# Shaping a Helical Minibinder Against RsfS

The target was the ribosomal silencing factor RsfS from Bacteroidota: MATKKKKPAAAKTPKKTAPRKPSGKPAKAKTTKKLNESLILAESAVRGILEKKGKNVVCLDLRGIENAVCEYFIICEGDSNTQVEAIAGSVTDFVRKELSTRPYRSEGWQNALWILIDYVTVIVHVFERDTRSFYNLESLWADAEAVELVKKQA

The starting design was a 68-residue minibinder: QTKEYVETMKTVLAGGTADPDKIFSRAVARAVRLVQEARGQSEKERDKAKTRLQIQLRILERKYELEQ

Co-folded model of the target and the binder:
């Protein structure tokens, strides 16, 4: 029973089932119709982001774009380079634990202003807040379809 | 084709020019256009544009390499 007025730690405390069930996953038959390992990986990465309170999570579906470099982009931010490093580490921990998958590569850990984690079909970008605004990387894929599952679950 | 995009991006990063309207990938075309437009701007804006193109090039090279 957390004291959760505006920004308490209660964001993680009330995990009763009621608010999760209607979280927008009504079509379970659709997820079993196609094996989408990339989306499953993207969802695991998002869980890692949210575990360390990553903010403004955007998931872009690139599968409909000709010559796309991957199937999904995930872009998020933290408030400091320390939090960015924690978020990115949590992503790799969640994907490793849940899917037994390690990144093909990752970079940007030294200053942690922009960490890129490349899972081949999914690429995760973890930015420090001001660095995200400066680069505005997602504008390069303005024609991509946003995947709403990450925005609503934040 | 992927090889053609890689060569185009390397040319632009080295200071050459390319016609973004001939590039069918919208993300590549926009990144190329932004680098060329930034050449008349501050060092900060030039570096921003080049960094975005460099990241896209590295990812595309990896995609191409894995498709072999």

The site on RsfS spanned a sheet carrying Tyr104, Trp114, Leu116, Asp118 and Ile123, a loop bearing Asn67 and Val69, and a largely helical stretch from Phe134 to Asp143. The binder laid helix 3 across this surface, while helix 2 met target Leu140, Trp141 and Asp143, and helix 1 reached target Asn67.

Every structure and binding outcome here is a prediction drawn from a modeled interface, not a measurement. Each candidate was made from, and compared with, the best design up to that point, called the parent.

## Helix 3 along the target surface

The first candidate combined K48M and R62L. Binder Lys48 had rested against target Phe134 and Tyr135 and hydrogen-bonded to the Phe134 backbone. Binder Arg62 had touched target Tyr104 and Val120, with a salt bridge to Asp118 and a hydrogen bond to the Val120 backbone. The pair was predicted to weaken binding greatly, and the binder could no longer be placed reliably. Neither new side chain could supply the old polar bonds, a plausible cause, although their separate costs were unknown.

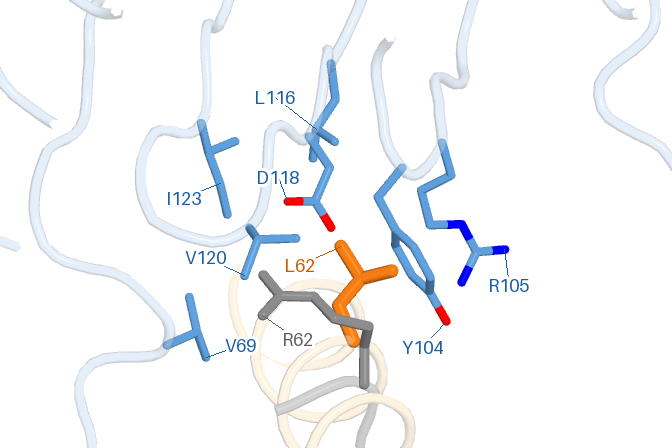
R62L near target Tyr104, Asp118 and Val120, with the old side chain in gray, the new one in orange and target residues in blue. Here and below, any dashes link polar atoms that lie close in one sampled model; the text follows the consensus of the predictions, so the two can differ.

The swap I55K changed a binder isoleucine that lay against target Trp114 and Leu116. It was expected to reduce affinity sharply. No dependable bound structure emerged, but a long, charged side chain probably suited this nonpolar patch poorly, since burying a charge means stripping away its water.

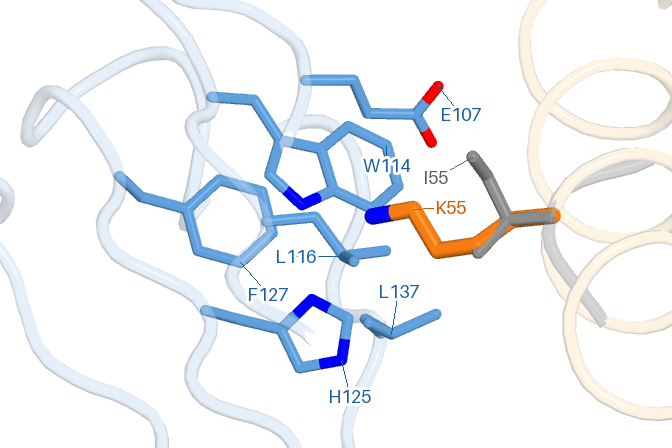
I55K, laid onto the parent's pose, near target Glu107, Trp114 and Leu116.

Next, R52A was paired with L66I. Binder Arg52 had contacted target Tyr135, Leu137 and Leu140 and bonded to the Tyr135 backbone, while binder Leu66 had touched target Val120. By the model, this candidate was less likely to bind, and its placement was uncertain. Alanine may have left the nonpolar surface beneath the arginine uncovered, though L66I could also have contributed.

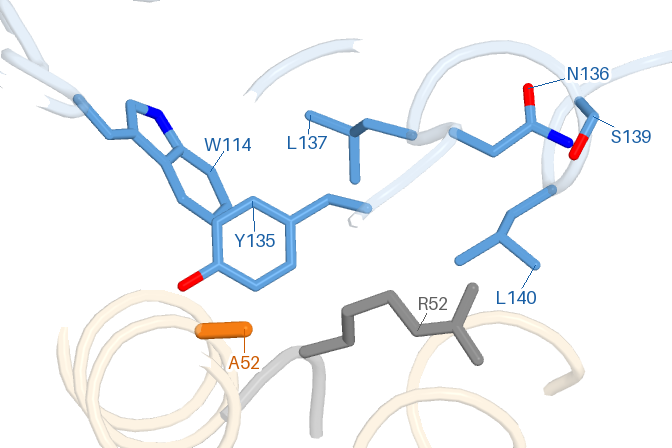
R52A beside target Tyr135, Leu137 and Leu140.

E65G removed a binder glutamate that only grazed target Tyr104. The predicted effect was negative, with no well-defined docking. So marginal a contact hardly explained the loss; flexible glycine may instead have destabilized helix 3.

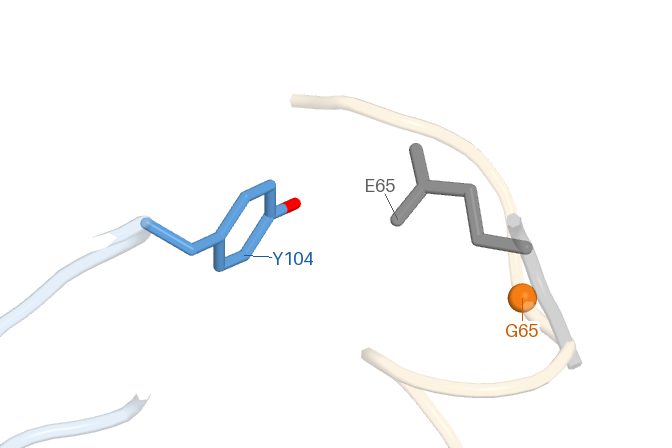
E65G, overlaid on the parent's pose, beside target Tyr104.

R62M altered only the binder arginine that engaged target Tyr104, Asp118 and Val120. The swap was predicted to weaken binding, and it left the binder's position in doubt. Methionine offered length without charge or hydrogen-bond donors, which suggested that arginine's polar tip mattered here. The starting design remained the parent.

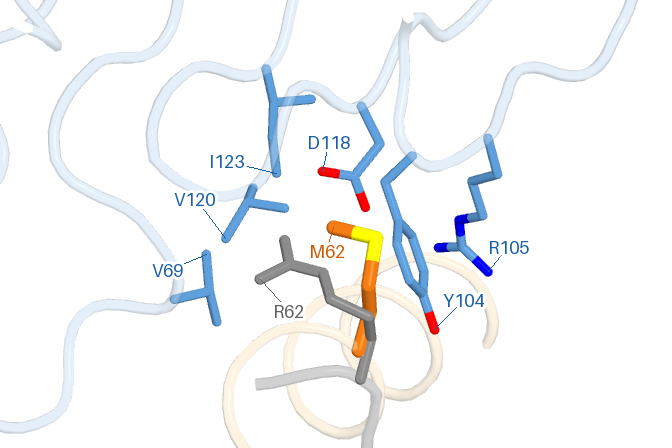
R62M, overlaid on the parent's pose, near target Tyr104, Asp118 and Val120.

## The target's Val69 loop and Leu140 region

In L60Y, tyrosine replaced a binder leucine that leaned on target Val69. This was expected to enhance affinity greatly. Tyr60 kept that contact and added a hydrogen bond to the backbone of target Asn67. Tyrosine probably suited the loop because its ring could cover a nonpolar side chain while its hydroxyl reached an exposed backbone group. The candidate became the parent.

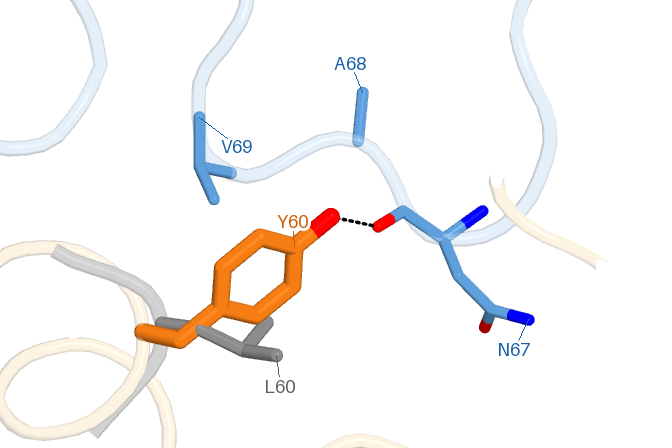
L60Y beside target Asn67, Ala68 and Val69.

A27L and T51V came together, at binder positions that had touched target Trp141 and Tyr135, respectively. The predicted effect was strongly negative. Leu27 reached target Ile65 as well as Trp141, Val51 met target Trp114 as well as Tyr135, and binder Arg52 picked up target Leu140. These added contacts did not explain the decline. Crowding at position 27 or loss of the threonine hydroxyl might have, and neither swap was kept.

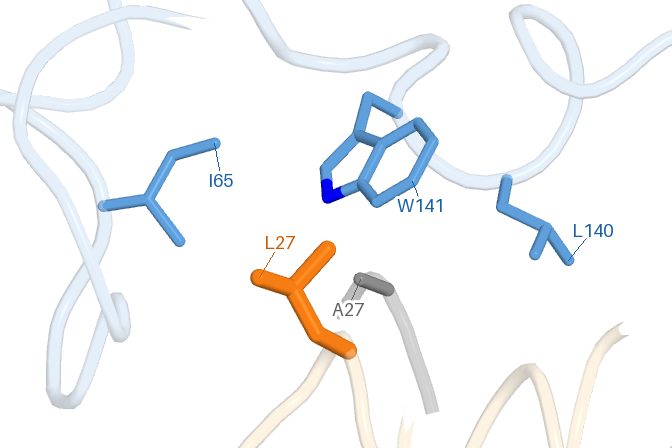
A27L among target Ile65, Leu140 and Trp141.

I59L moved the branch point of a binder side chain seated against target Val69, Leu116 and Ile123. The swap was predicted to strengthen binding and was carried forward. Leu59 had the same partners, while binder Thr2 gained a hydrogen bond to target Asn67 and binder Lys63 shifted from target Val69 to Asn67. Isoleucine branches close to the backbone, so replacing it may have let the helix sit more comfortably.

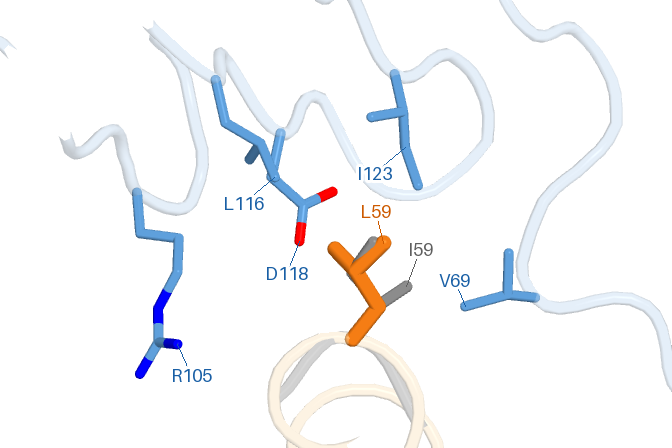
I59L among target Val69, Leu116 and Ile123.

R52L replaced the binder arginine that, in this parent, lay on target Tyr135 and Leu140 and bonded to the Tyr135 backbone. The model made this candidate more likely to bind, and it became the parent. Leu52 gave up the hydrogen bond but nestled among target Trp114, Tyr135, Leu137 and Leu140, while binder Gln56 drew back from target Trp141. The aromatic and aliphatic pocket apparently favored compact, nonpolar bulk over a charged group.

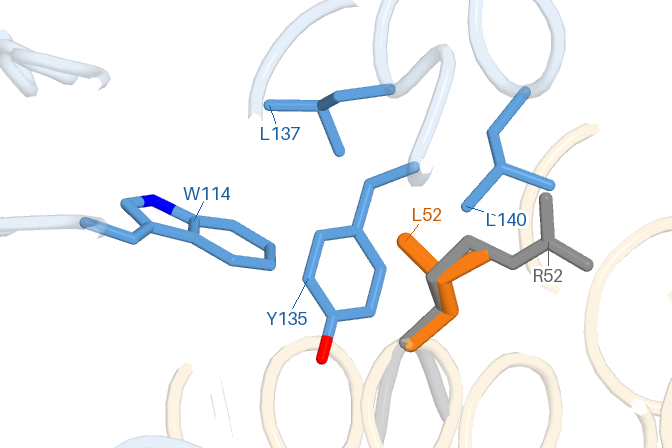
R52L, with the old binder laid onto the new pose, among target Trp114, Tyr135, Leu137 and Leu140.

A27L was then made alone, enlarging the binder alanine that faced target Trp141. It was expected to reduce affinity. Leu27 again reached target Ile65, binder Arg26 gained a salt bridge to target Asp143, and binder Arg62 met target Val120. However, binder Ala31 lost target Leu140, and binder Leu52 lost target Leu137. The larger residue may have wedged neighboring surfaces apart, consistent with both candidates that carried it. Ala27 stayed.

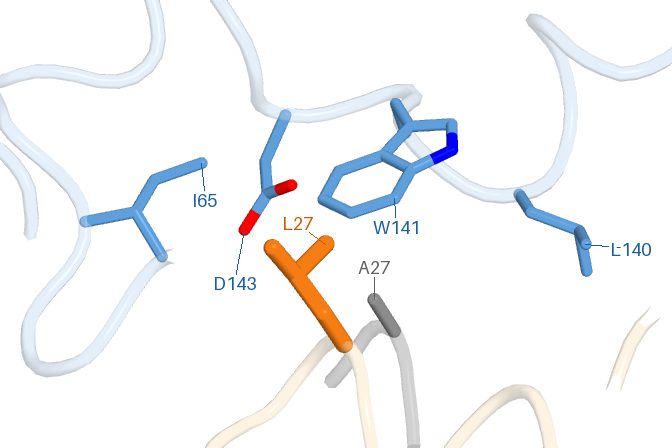
A27L near target Ile65, Leu140, Trp141 and Asp143.

## Polar side chains around the interface

K48Q took the charge off the binder lysine that contacted target Phe134 and Tyr135. Predicted binding was essentially unchanged, so the parent stood. Gln48 preserved both contacts and the hydrogen bond to the target Phe134 backbone, and binder Glu65 gained a salt bridge to target Arg105. A long hydrogen-bond donor seemed sufficient here, charged or not.

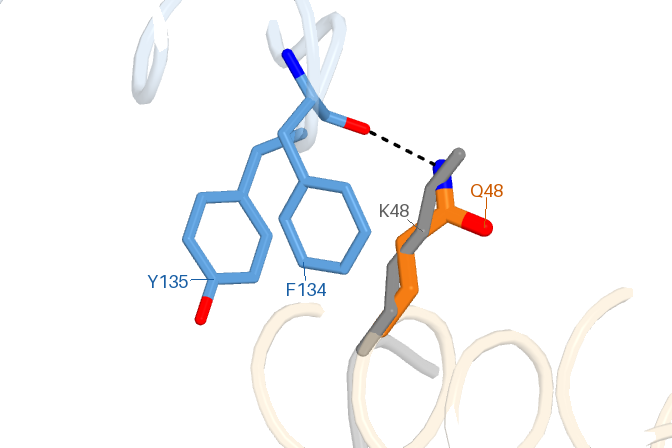
K48Q against target Phe134 and Tyr135.

R58S shortened a binder arginine that formed a salt bridge with target Glu107 but also lay near the positive target Arg105. The predicted effect was neutral, and the swap was not kept. Ser58 hydrogen-bonded to target Arg105, which now had binder Arg62 close by. Lost attraction, a new bond and relocated repulsion may have roughly canceled.

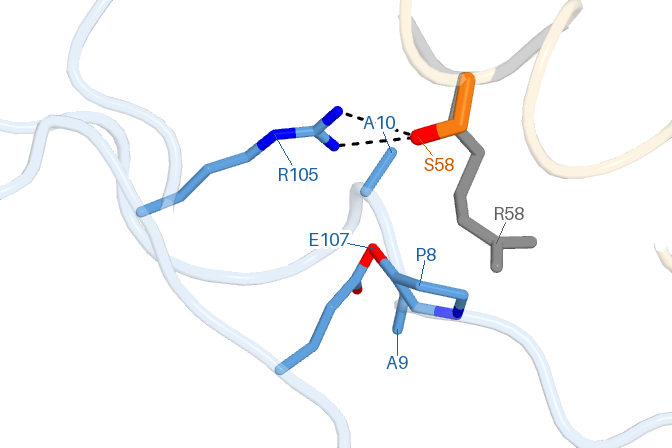
R58S, with the old binder laid onto the new pose, near target Arg105 and Glu107.

D47E lengthened a binder aspartate that had no lasting contact with RsfS. Expected affinity stayed about the same. Glu47 found no steady partner either, as seemed reasonable for a conservative change outside the contact surface, and the parent was retained.

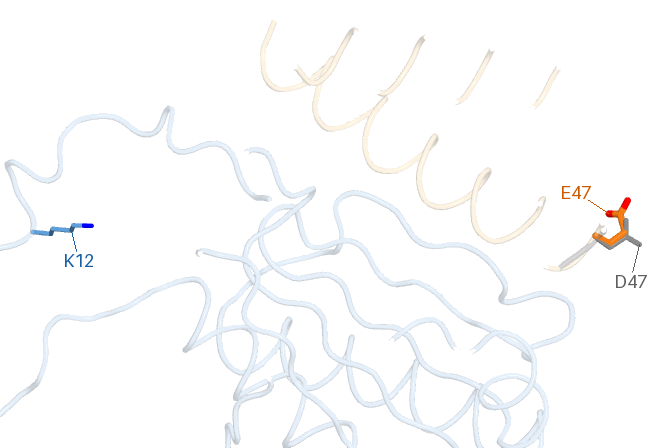
D47E with target Lys12.

R26K exchanged one positive residue for another where binder helix 2 touched target Asp143. By the model, the candidate was about as likely to bind as the parent. Lys26 made the same contact, suggesting that either side chain could serve beside this acidic residue. Arg26 remained.

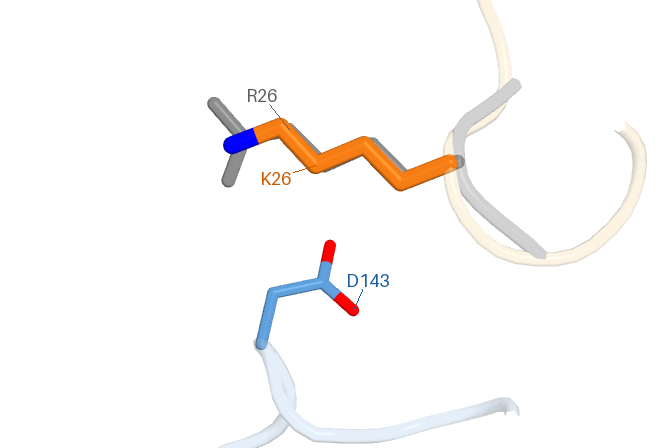
R26K beside target Asp143.

Q56Y put an aromatic ring in place of a binder glutamine that only brushed target Trp141. The swap was predicted to weaken binding. Tyr56 contacted target Leu137, Leu140 and Trp141 and hydrogen-bonded to the tryptophan. Binder Arg62 also gained target Val120, but binder Ala31 lost target Leu140. As with A27L, added bulk may have displaced helix 2, and the candidate was set aside.

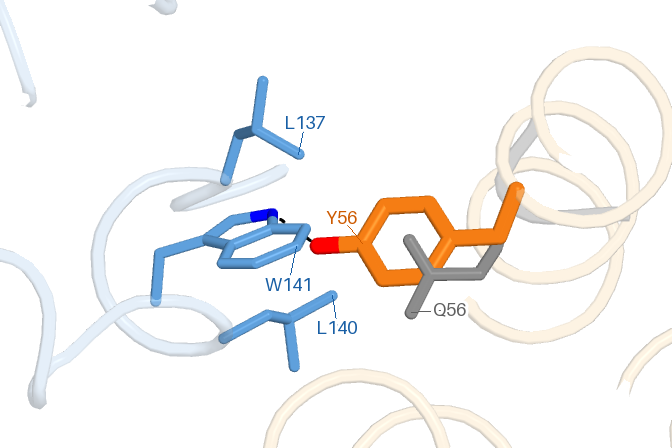
Q56Y against target Leu137, Leu140 and Trp141.

## Around target Trp114 and Leu116

F24K was combined with I55T. Binder Phe24, in a loop, had touched target Glu66, and binder Ile55 had rested on target Trp114. The pair was expected to enhance affinity, and both swaps entered the parent. Lys24 had no steady partner, while Thr55 stayed on the tryptophan. Binder Leu59 and Arg62 gained contacts with target Leu116 and Val120, respectively; at target Asn67, binder Gln1 formed a hydrogen bond as Thr2 and Lys63 let go. A small reseating of the binder may have helped, but neither swap could be credited alone.

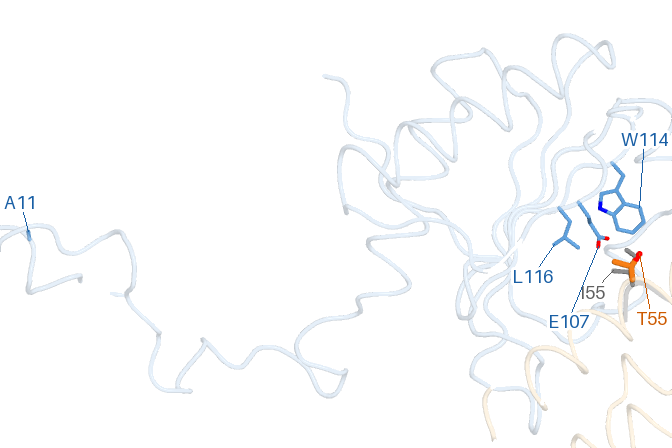
I55T near target Glu107, Trp114 and Leu116.

L52A trimmed the binder leucine enclosed by target Trp114, Tyr135, Leu137 and Leu140. The predicted effect was large and negative. Ala52 scarcely reached target Tyr135, and the only contact gained was between binder Lys63 and target Asn67. The pocket had probably been left empty, a reading that also fitted the earlier candidate containing R52A. Leu52 was retained.

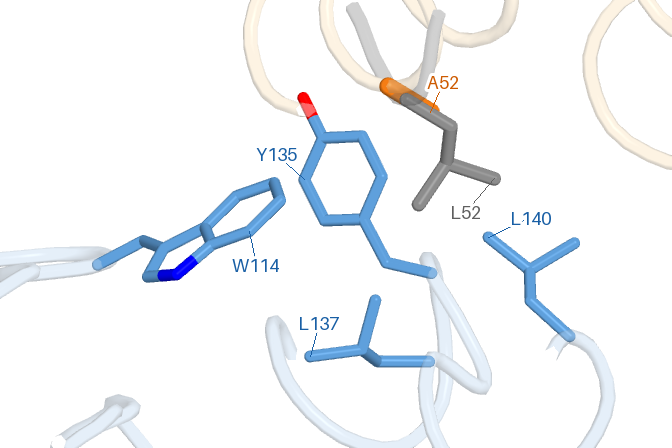
L52A among target Trp114, Tyr135, Leu137 and Leu140.

L59G removed the binder side chain that contacted target Val69, Leu116 and Ile123. Affinity was expected to stay roughly level, and the parent stood. Gly59 merely skimmed target Val69, Arg105 and Asp118, and binder Gln1 lost its bond to target Asn67. Meanwhile, binder Tyr60 gained contact with target Ala68 and a hydrogen bond to the Val69 backbone, and binder Arg58 settled against target Glu107. These adjustments may have offset the missing leucine, so bulk alone did not account for the preferences at position 59.

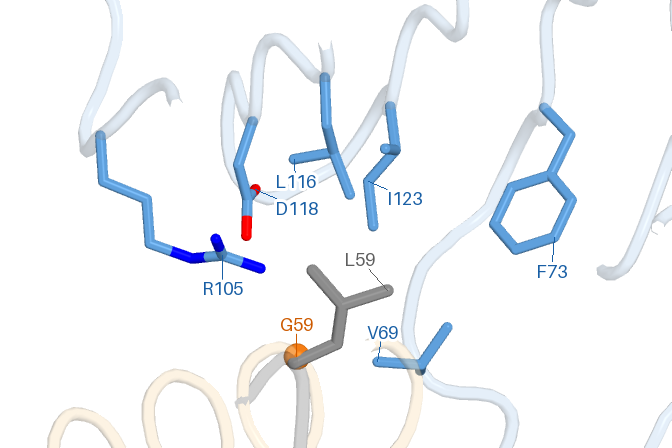
L59G near target Val69, Arg105, Leu116, Asp118 and Ile123.

K44E and T55V changed binder residues that lay on target Phe134 and Trp114, respectively. Together they were predicted to leave binding much as it was, and they were not adopted. Both new residues kept those partners. Binder Thr2 and Lys63 replaced Gln1 in bonding to target Asn67, while binder Arg62 lost its packing against target Tyr104 and Val120. Valine's similarity in shape to threonine may explain the tolerance at position 55, although opposing effects of the two swaps could not be excluded.

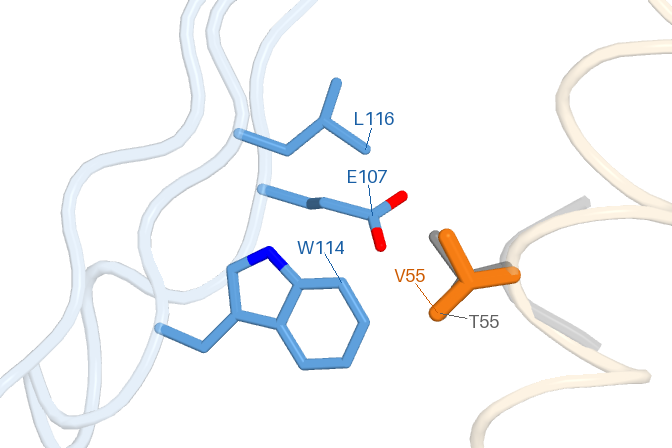
T55V near target Glu107, Trp114 and Leu116.

## The whole interface

The best design overall carried F24K, R52L, I55T, I59L and L60Y: QTKEYVETMKTVLAGGTADPDKIKSRAVARAVRLVQEARGQSEKERDKAKTLLQTQLRLYERKYELEQ

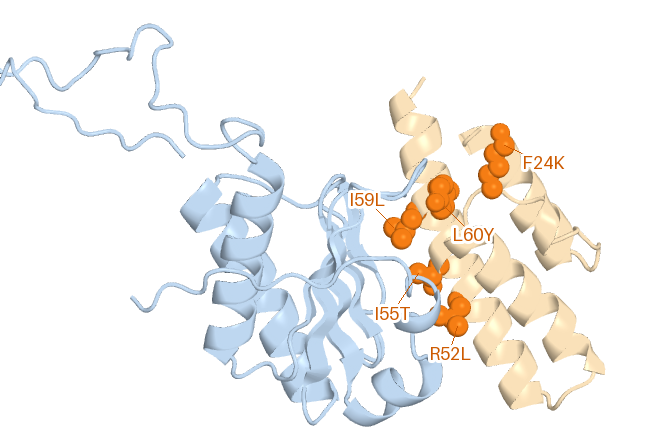
The final complex, with RsfS in pale blue, the binder in pale orange and the side chains that differ from the start as orange spheres.

This design had a confidently modeled interface and was predicted to be far more likely to bind than the start. The predictions favored a binder anchored through positions 52, 60 and 62 of helix 3. Position 52 did best with leucine filling the pocket formed by target Trp114, Tyr135, Leu137 and Leu140. Position 60 favored tyrosine, which covered target Val69 and bonded to the Asn67 backbone, and position 62 favored arginine paired with target Asp118.

Around these anchors, the predictions supported an uncharged, branched residue at binder position 55 and leucine over isoleucine at 59, although glycine was also tolerated there. The polar swaps at 26, 47, 48 and 58 made little difference. The models disfavored alanine at 52, lysine at 55, nonpolar replacements at 62 and glycine at 65. They also disfavored extra bulk at 27 and 56, beside target Leu140 and Trp141, where larger side chains made more contacts yet lowered predicted affinity.